# A nanobody against a winged helix-turn-helix protein, mutation by mutation

The target is a winged helix-turn-helix protein from an unclassified *Streptomyces*; the sequence shown may be only one domain of it.

Target sequence: MQAQMAQRMQDKREVWCLYVCIIPGRVAEWPEHYWPASHRGIPTIGQRGRVLKKLGYRRTLGAEPWDWQETEGRGGRVKLFASTEVIADA

Starting nanobody, numbered straight along the chain: QVQLQESGGGLVQAGGSLRLSCTASGRTSSIAVMGWFRQAPGKDREFVAAIIWSASTTDNAGSVKGRFTISRDNAKNTVYLQMNSLKPEDTAVYYCAANLFYIFRDDDNYAYWGQGTQVTVSS

The structures and binding effects described here are all computed estimates, which only experiments could confirm.

## CDR3 at position 108

The first mutation was p.Asp108Gln, in the nanobody's long CDR3 loop. In the starting design, Asp108 formed a salt bridge with the target's Arg74, and its side chain hydrogen-bonded to that residue's backbone. It also lay against Gly73 and Lys79, but sat close to the target's Glu14, a like charge. The mutation is predicted to be harmless, neither better nor worse than the start, which remained the incumbent. Gln108 kept only a backbone-to-backbone hydrogen bond with Arg74. Perhaps losing the salt bridge was offset by removing the repulsion from Glu14.

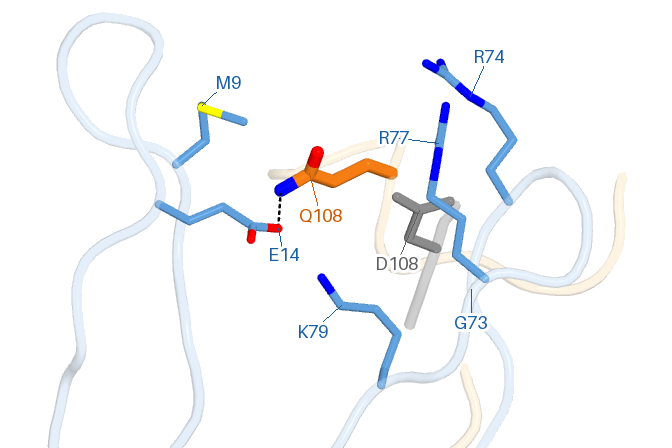
Close-up of p.Asp108Gln, with the old side chain in gray, the new one in orange and target residues, including Glu14, Arg74 and Lys79, in blue. Here and below, any dashes link polar atoms that lie close in one sampled model; a bond that most other predictions lack is treated as absent in the text.

The second mutant tried a shorter neutral amide at the same place, p.Asp108Asn, replacing the same salt bridge and hydrogen bond. Again predicted binding was unchanged, and the start stayed the incumbent. Asn108 also held Arg74 only through a backbone-to-backbone hydrogen bond. The same trade, attraction to Arg74 lost along with repulsion from Glu14, could account for both amides.

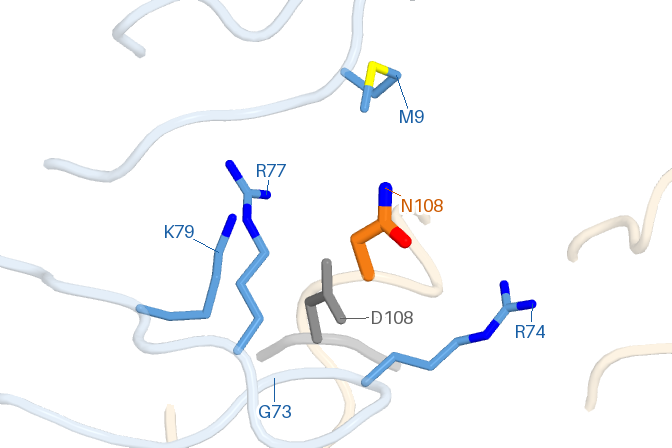
Close-up of p.Asp108Asn beside the target's Gly73, Arg74, Arg77 and Lys79.

## The middle of CDR3 and the CDR2 loop

Next came p.Tyr102Glu. Tyr102, in mid-CDR3, lay over the target's Gln4, Cys21, Ile23 and Trp30, while its backbone hydrogen-bonded to Gln4. The mutant is predicted to weaken binding, so it was dropped. The modelled complex was too uncertain for its new contacts to be read. A likely reason is that a negative charge is a poor replacement for an aromatic ring beside the nonpolar Ile23 and Trp30.

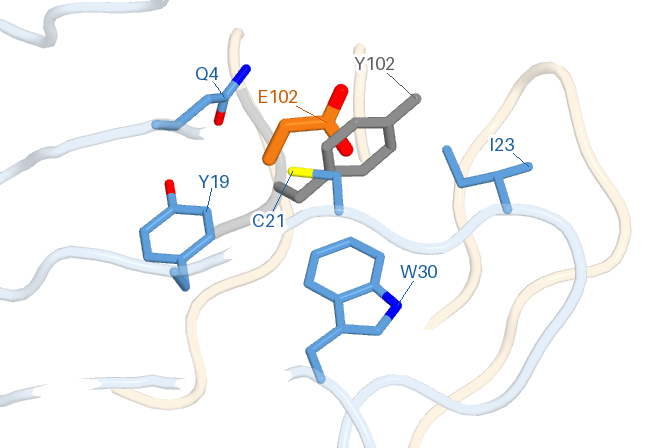
Close-up of p.Tyr102Glu near the target's Gln4, Cys21, Ile23 and Trp30.

The fourth mutant moved to CDR2 with p.Ile52Leu. Ile52 rested against the target's Ile23 and Trp30. The mutant scored level with the incumbent, which was kept. Leu52 still touched Ile23 but no longer Trp30, and some CDR3 contacts were reshuffled. Leucine is as greasy as isoleucine and about the same size, which may be why the swap made no predicted difference.

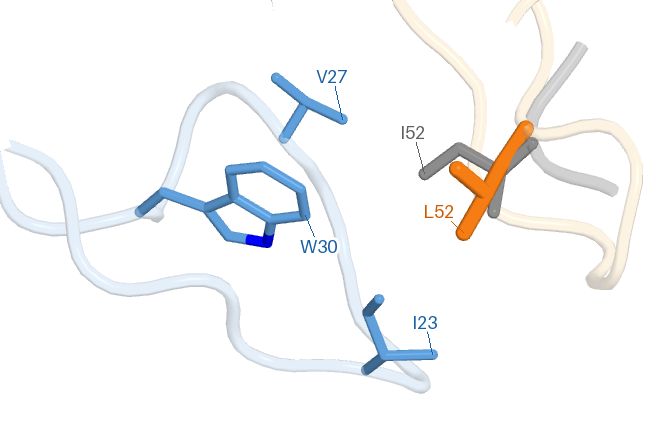
Close-up of p.Ile52Leu facing the target's Ile23, Val27 and Trp30.

Back in CDR3, p.Phe101Arg replaced an aromatic ring that lay against the target's Gln4, Gln69 and Phe81. Predicted binding was reduced, and the incumbent stood. Here too the model gave no reliable placement, so there are no new contacts to compare. The target has basic residues nearby, Arg74 and Lys79 among them, and an added positive charge may have been unwelcome.

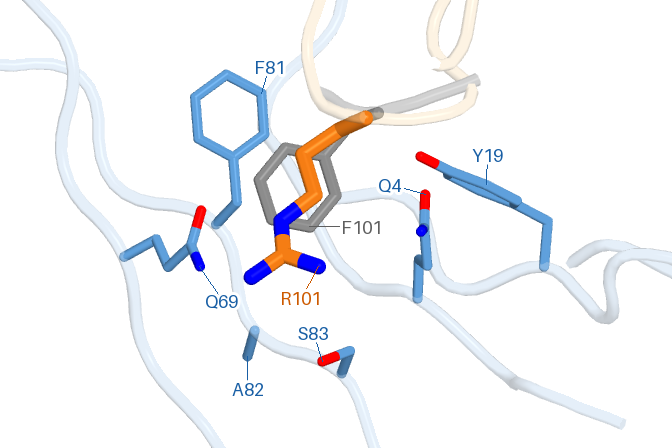
Close-up of p.Phe101Arg near the target's Gln4, Tyr19, Gln69 and Phe81.

The next mutation, p.Thr57Ser, was in CDR2, where the side chain of Thr57 hydrogen-bonded to the backbone of the target's Gly25. It is predicted to be harmless, with no change in rank, and was not carried forward. Ser57 made the same hydrogen bond, as might be expected, since serine keeps the hydroxyl and loses only a methyl group.

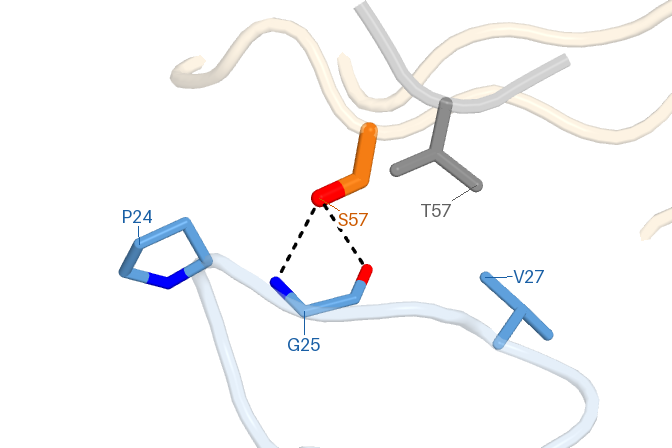
Close-up of p.Thr57Ser beside the target's Pro24, Gly25 and Val27.

## Along CDR3, from position 109 back to 101

The seventh mutant carried p.Asn109Trp, toward the end of CDR3. Asn109 was a small polar residue touching only the target's Phe81. The mutation is predicted to strengthen binding, a plain gain, and this mutant became the incumbent. Trp109 spread across Gln69, Glu70, Thr71, Lys79, Leu80 and Phe81. Elsewhere, the binder's Asp106 gained a salt bridge with Lys79, while Tyr102 lost its hydrogen bond to Gln4 and its contact with Trp30. The likely benefit is the greater surface covered by a large aromatic side chain.

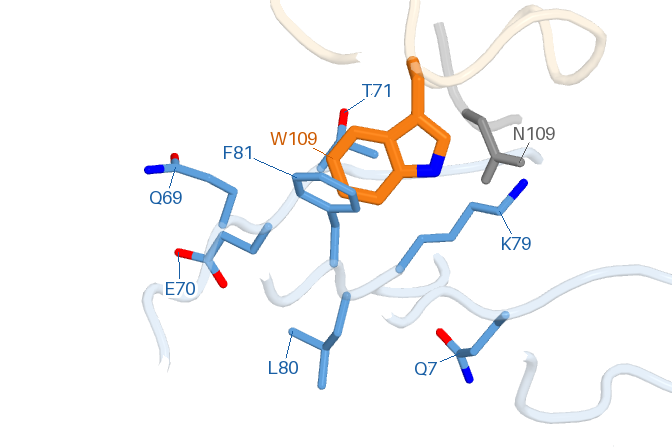
Close-up of p.Asn109Trp against the target's Gln69, Thr71, Lys79, Leu80 and Phe81.

On this new background, p.Ile103Tyr was tried. Ile103 lay against the target's Phe81. The mutant scored below the incumbent and was discarded. Tyr103's side chain hydrogen-bonded to the backbone of Gln7 and touched Arg8, but the contact with Phe81 was gone, as was one between the binder's Asp59 and the target's Val27. The new hydrogen bond apparently did not make up for the lost nonpolar contact.

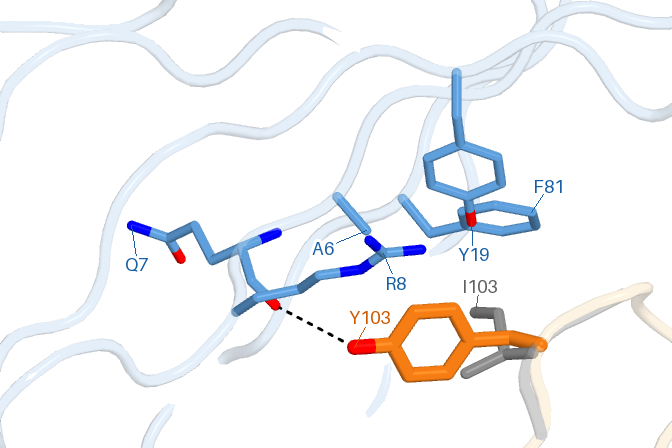
Close-up of p.Ile103Tyr near the target's Gln7, Arg8, Tyr19 and Phe81.

The ninth mutant returned to position 102 with p.Tyr102Phe, which removes only the hydroxyl. Tyr102 was then touching the target's Gln4, Cys21 and Ile23. Predicted binding was unchanged, and the incumbent kept its tyrosine. Phe102 remained in contact with Ile23 alone, yet that cost nothing in the ranking. This suggests that the aromatic ring matters more here than the hydroxyl.

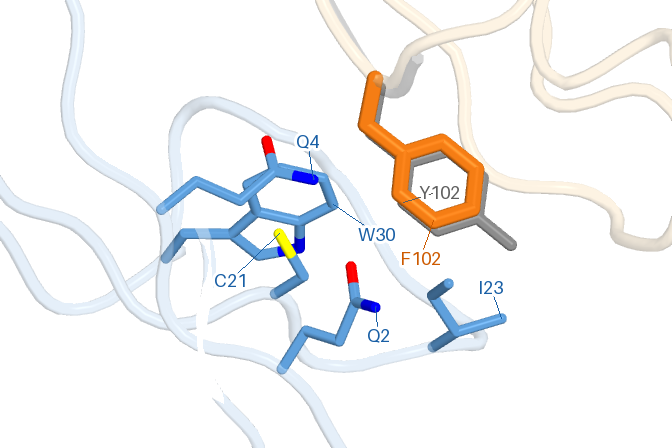
Close-up of p.Tyr102Phe over the target's Gln4, Cys21, Ile23 and Trp30.

Then came p.Asp106Gly, which deletes the side chain that formed the salt bridge with the target's Lys79. The mutation is predicted to be harmful, and Asp106 was retained. The model could not place this complex reliably, so new contacts are unknown. Glycine has no side chain to pair with Lys79, which may explain the loss.

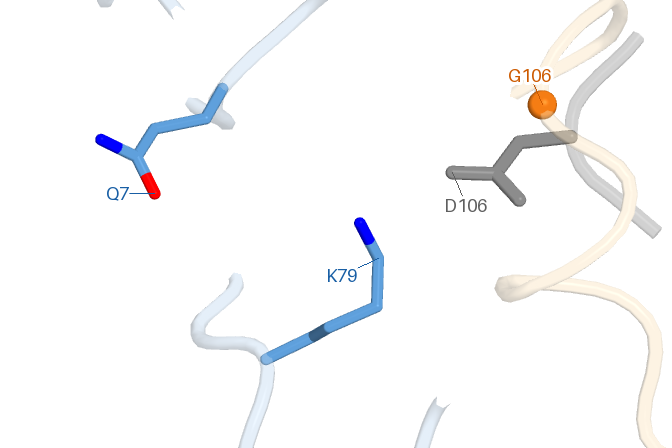
Close-up of p.Asp106Gly near the target's Gln7 and Lys79.

Position 101 was revisited with p.Phe101Thr. Phe101 lay against the target's Gln69 and Phe81, and threonine is much smaller and more polar. The mutant scored far above the incumbent and replaced it. Thr101 itself touched only Phe81. Around it, though, the binder's Leu100 reached Phe81, and Tyr102 regained its backbone hydrogen bond to Gln4 and its contact with Trp30, while Thr57 let go of Gly25 and Arg26. The smaller side chain may have given its neighbors room to settle.

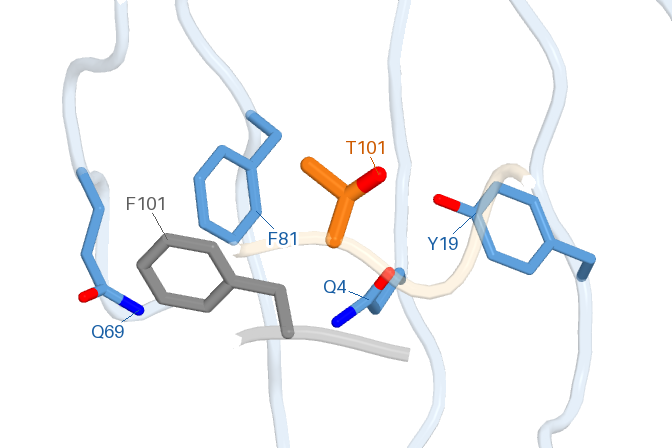
Close-up of p.Phe101Thr near the target's Gln4, Tyr19, Gln69 and Phe81.

## CDR3 and CDR2 on the newer background

The next mutation, p.Ile103Leu, exchanged one greasy side chain for another of equal size. Ile103 now touched the target's Arg8 and Tyr19. Despite the modest change, there was a large predicted loss, and Ile103 stayed. Leu103 touched the same two residues, so its own contacts do not explain the result. The losses were elsewhere: Leu100 left Phe81, and Asp108 lost its hydrogen bond to the backbone of Arg74 and its contact with Lys79. The loop may be sensitive to side-chain shape here.

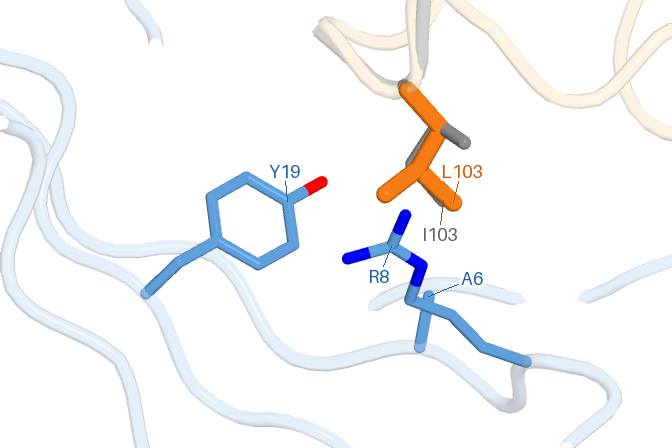
Close-up of p.Ile103Leu beside the target's Ala6, Arg8 and Tyr19.

One position along, p.Phe104Leu replaced an aromatic ring that sat against the target's Val27 and Trp30. Predicted binding was improved, and Leu104 was carried forward in the new incumbent. Leu104 touched Val27 but not Trp30. With one contact fewer, the contacts do not show where the gain came from.

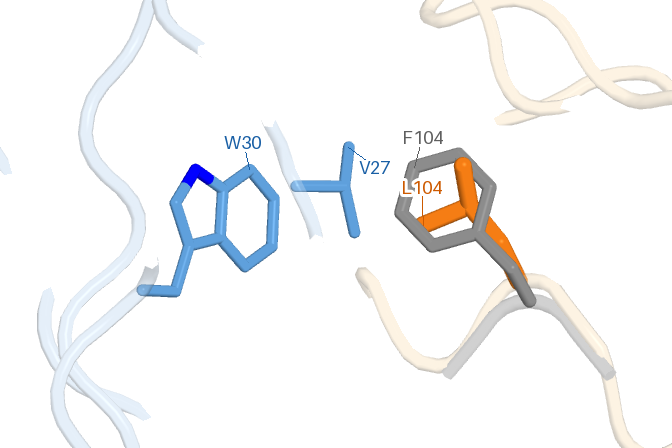
Close-up of p.Phe104Leu facing the target's Val27 and Trp30.

Position 108 was tested again, this time with its charge kept, by p.Asp108Glu. In this incumbent, Asp108 formed salt bridges with the target's Arg74, Arg77 and Lys79 and hydrogen-bonded through its side chain to the backbone of Arg74, still close to Glu14. The mutant scored far below the incumbent and was rejected. Glu108 held on to Arg74 alone. The longer side chain seems to suit this basic cluster less well, even with the same charge.

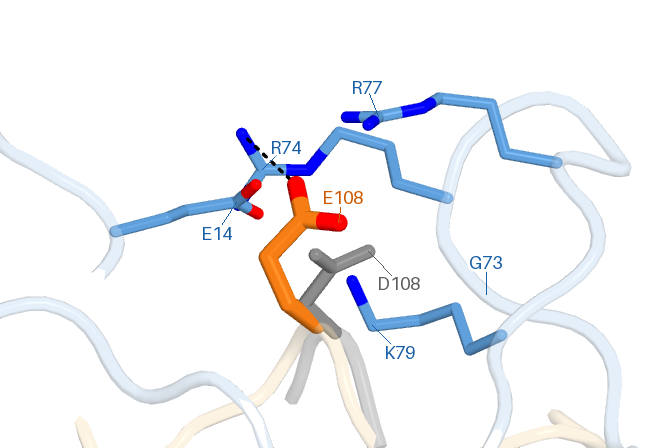
Close-up of p.Asp108Glu among the target's Glu14, Arg74, Arg77 and Lys79.

In CDR2, p.Thr57Glu put an acid where Thr57 was only lightly in contact with the target's Ile23, Pro24, Gly25 and Val27. It is predicted to weaken binding, and threonine remained. Glu57 lay more firmly against Gly25, so the contacts do not account for the loss; a charge beside mostly nonpolar neighbors may be unfavorable.

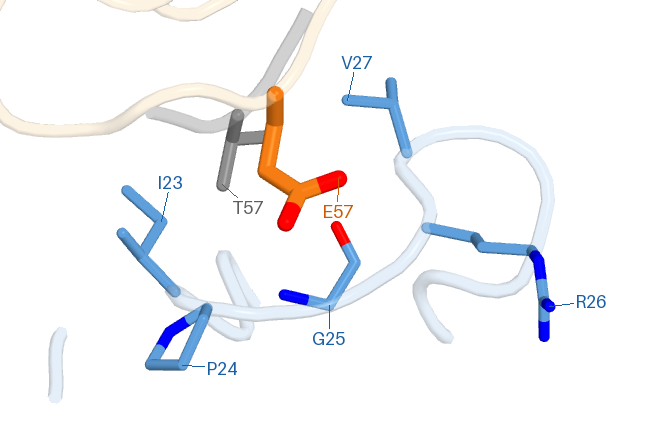
Close-up of p.Thr57Glu near the target's Ile23, Pro24, Gly25 and Val27.

A larger aromatic was tried in p.Tyr102Trp. Tyr102 was touching the target's Gln4, Cys21, Ile23 and Trp30, with its backbone hydrogen bond to Gln4 in place. The result was a large predicted loss, leaving the incumbent as it was. Trp102 kept Cys21, Ile23 and Trp30 but lost both interactions with Gln4. Nearby, Leu100 left Phe81, and Ile103 left Arg8 and Tyr19. The bulkier ring may have crowded the loop.

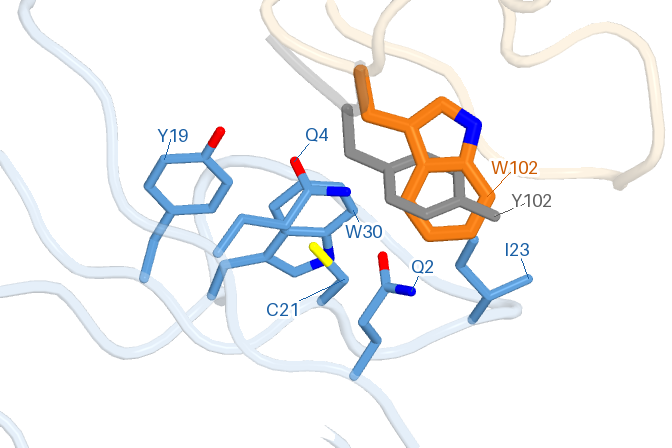
Close-up of p.Tyr102Trp near the target's Gln4, Cys21, Ile23 and Trp30.

Finally, p.Thr101Phe restored the original aromatic in place of Thr101, which touched the target's Phe81. The mutation is predicted to be strongly harmful, and Thr101 was kept. Phe101 touched Gln69 as well as Phe81, but the whole binding pose shifted: Leu100 lost Phe81, and Tyr102 lost Gln4 and Cys21. This fits the idea that a large side chain at 101 disturbs its neighbors.

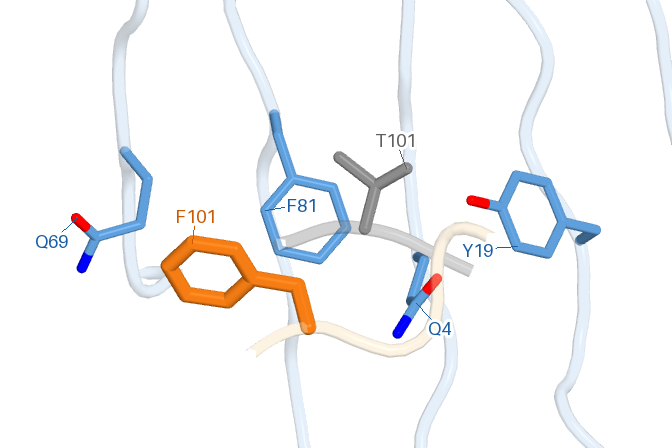
Close-up of p.Thr101Phe near the target's Gln4, Tyr19, Gln69 and Phe81.

The overall best design therefore carried p.Asn109Trp, p.Phe101Thr and p.Phe104Leu. It scored far above the start, with a confidently modelled interface.

Best design: QVQLQESGGGLVQAGGSLRLSCTASGRTSSIAVMGWFRQAPGKDREFVAAIIWSASTTDNAGSVKGRFTISRDNAKNTVYLQMNSLKPEDTAVYYCAANLTYILRDDDWYAYWGQGTQVTVSS

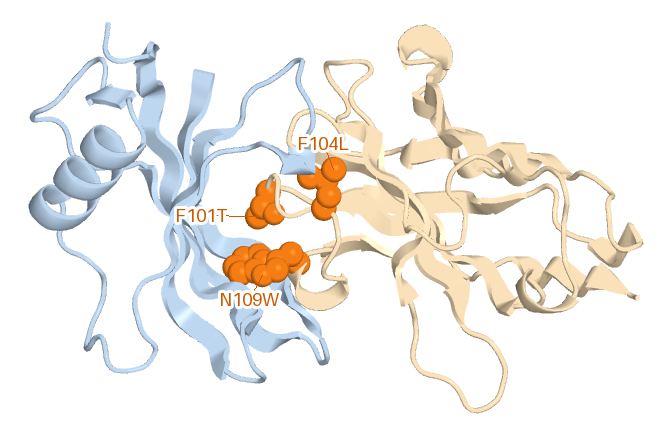
The whole final complex, with the target in pale blue, the binder in pale orange and the side chains that differ from the start as orange spheres.

## What this target wants from a binder

The predictions favor a CDR3 that combines greasy contacts with well-placed acids. Position 109 favors a broad aromatic, with tryptophan covering Phe81, Leu80 and Lys79 on the target. Position 102 favors a ring the size of tyrosine or phenylalanine over Ile23; an acid or the larger tryptophan is best avoided. Position 101 favors small threonine over phenylalanine, a preference seen in both directions, and arginine also did poorly. Position 103 favors isoleucine, even over leucine, and position 104 favors leucine over phenylalanine, for reasons the contacts leave open.

Opposite Arg74, Arg77 and Lys79, aspartate at 108 is the safest choice. Neutral amides were harmless in the starting design but were not retested later, when glutamate cost a great deal. Asp107 also forms a salt bridge with Arg74 in the final model, though it was never varied. Asp106 appeared worth keeping when tested, although the final model shows no contact for it.

CDR2 has a supporting role: a greasy residue at 52, isoleucine or leucine, against Ile23, and a small hydroxyl residue rather than an acid at 57. The broader lesson is to judge a mutation by its neighbors too, since a side chain that touches more of the target can still be predicted to weaken binding.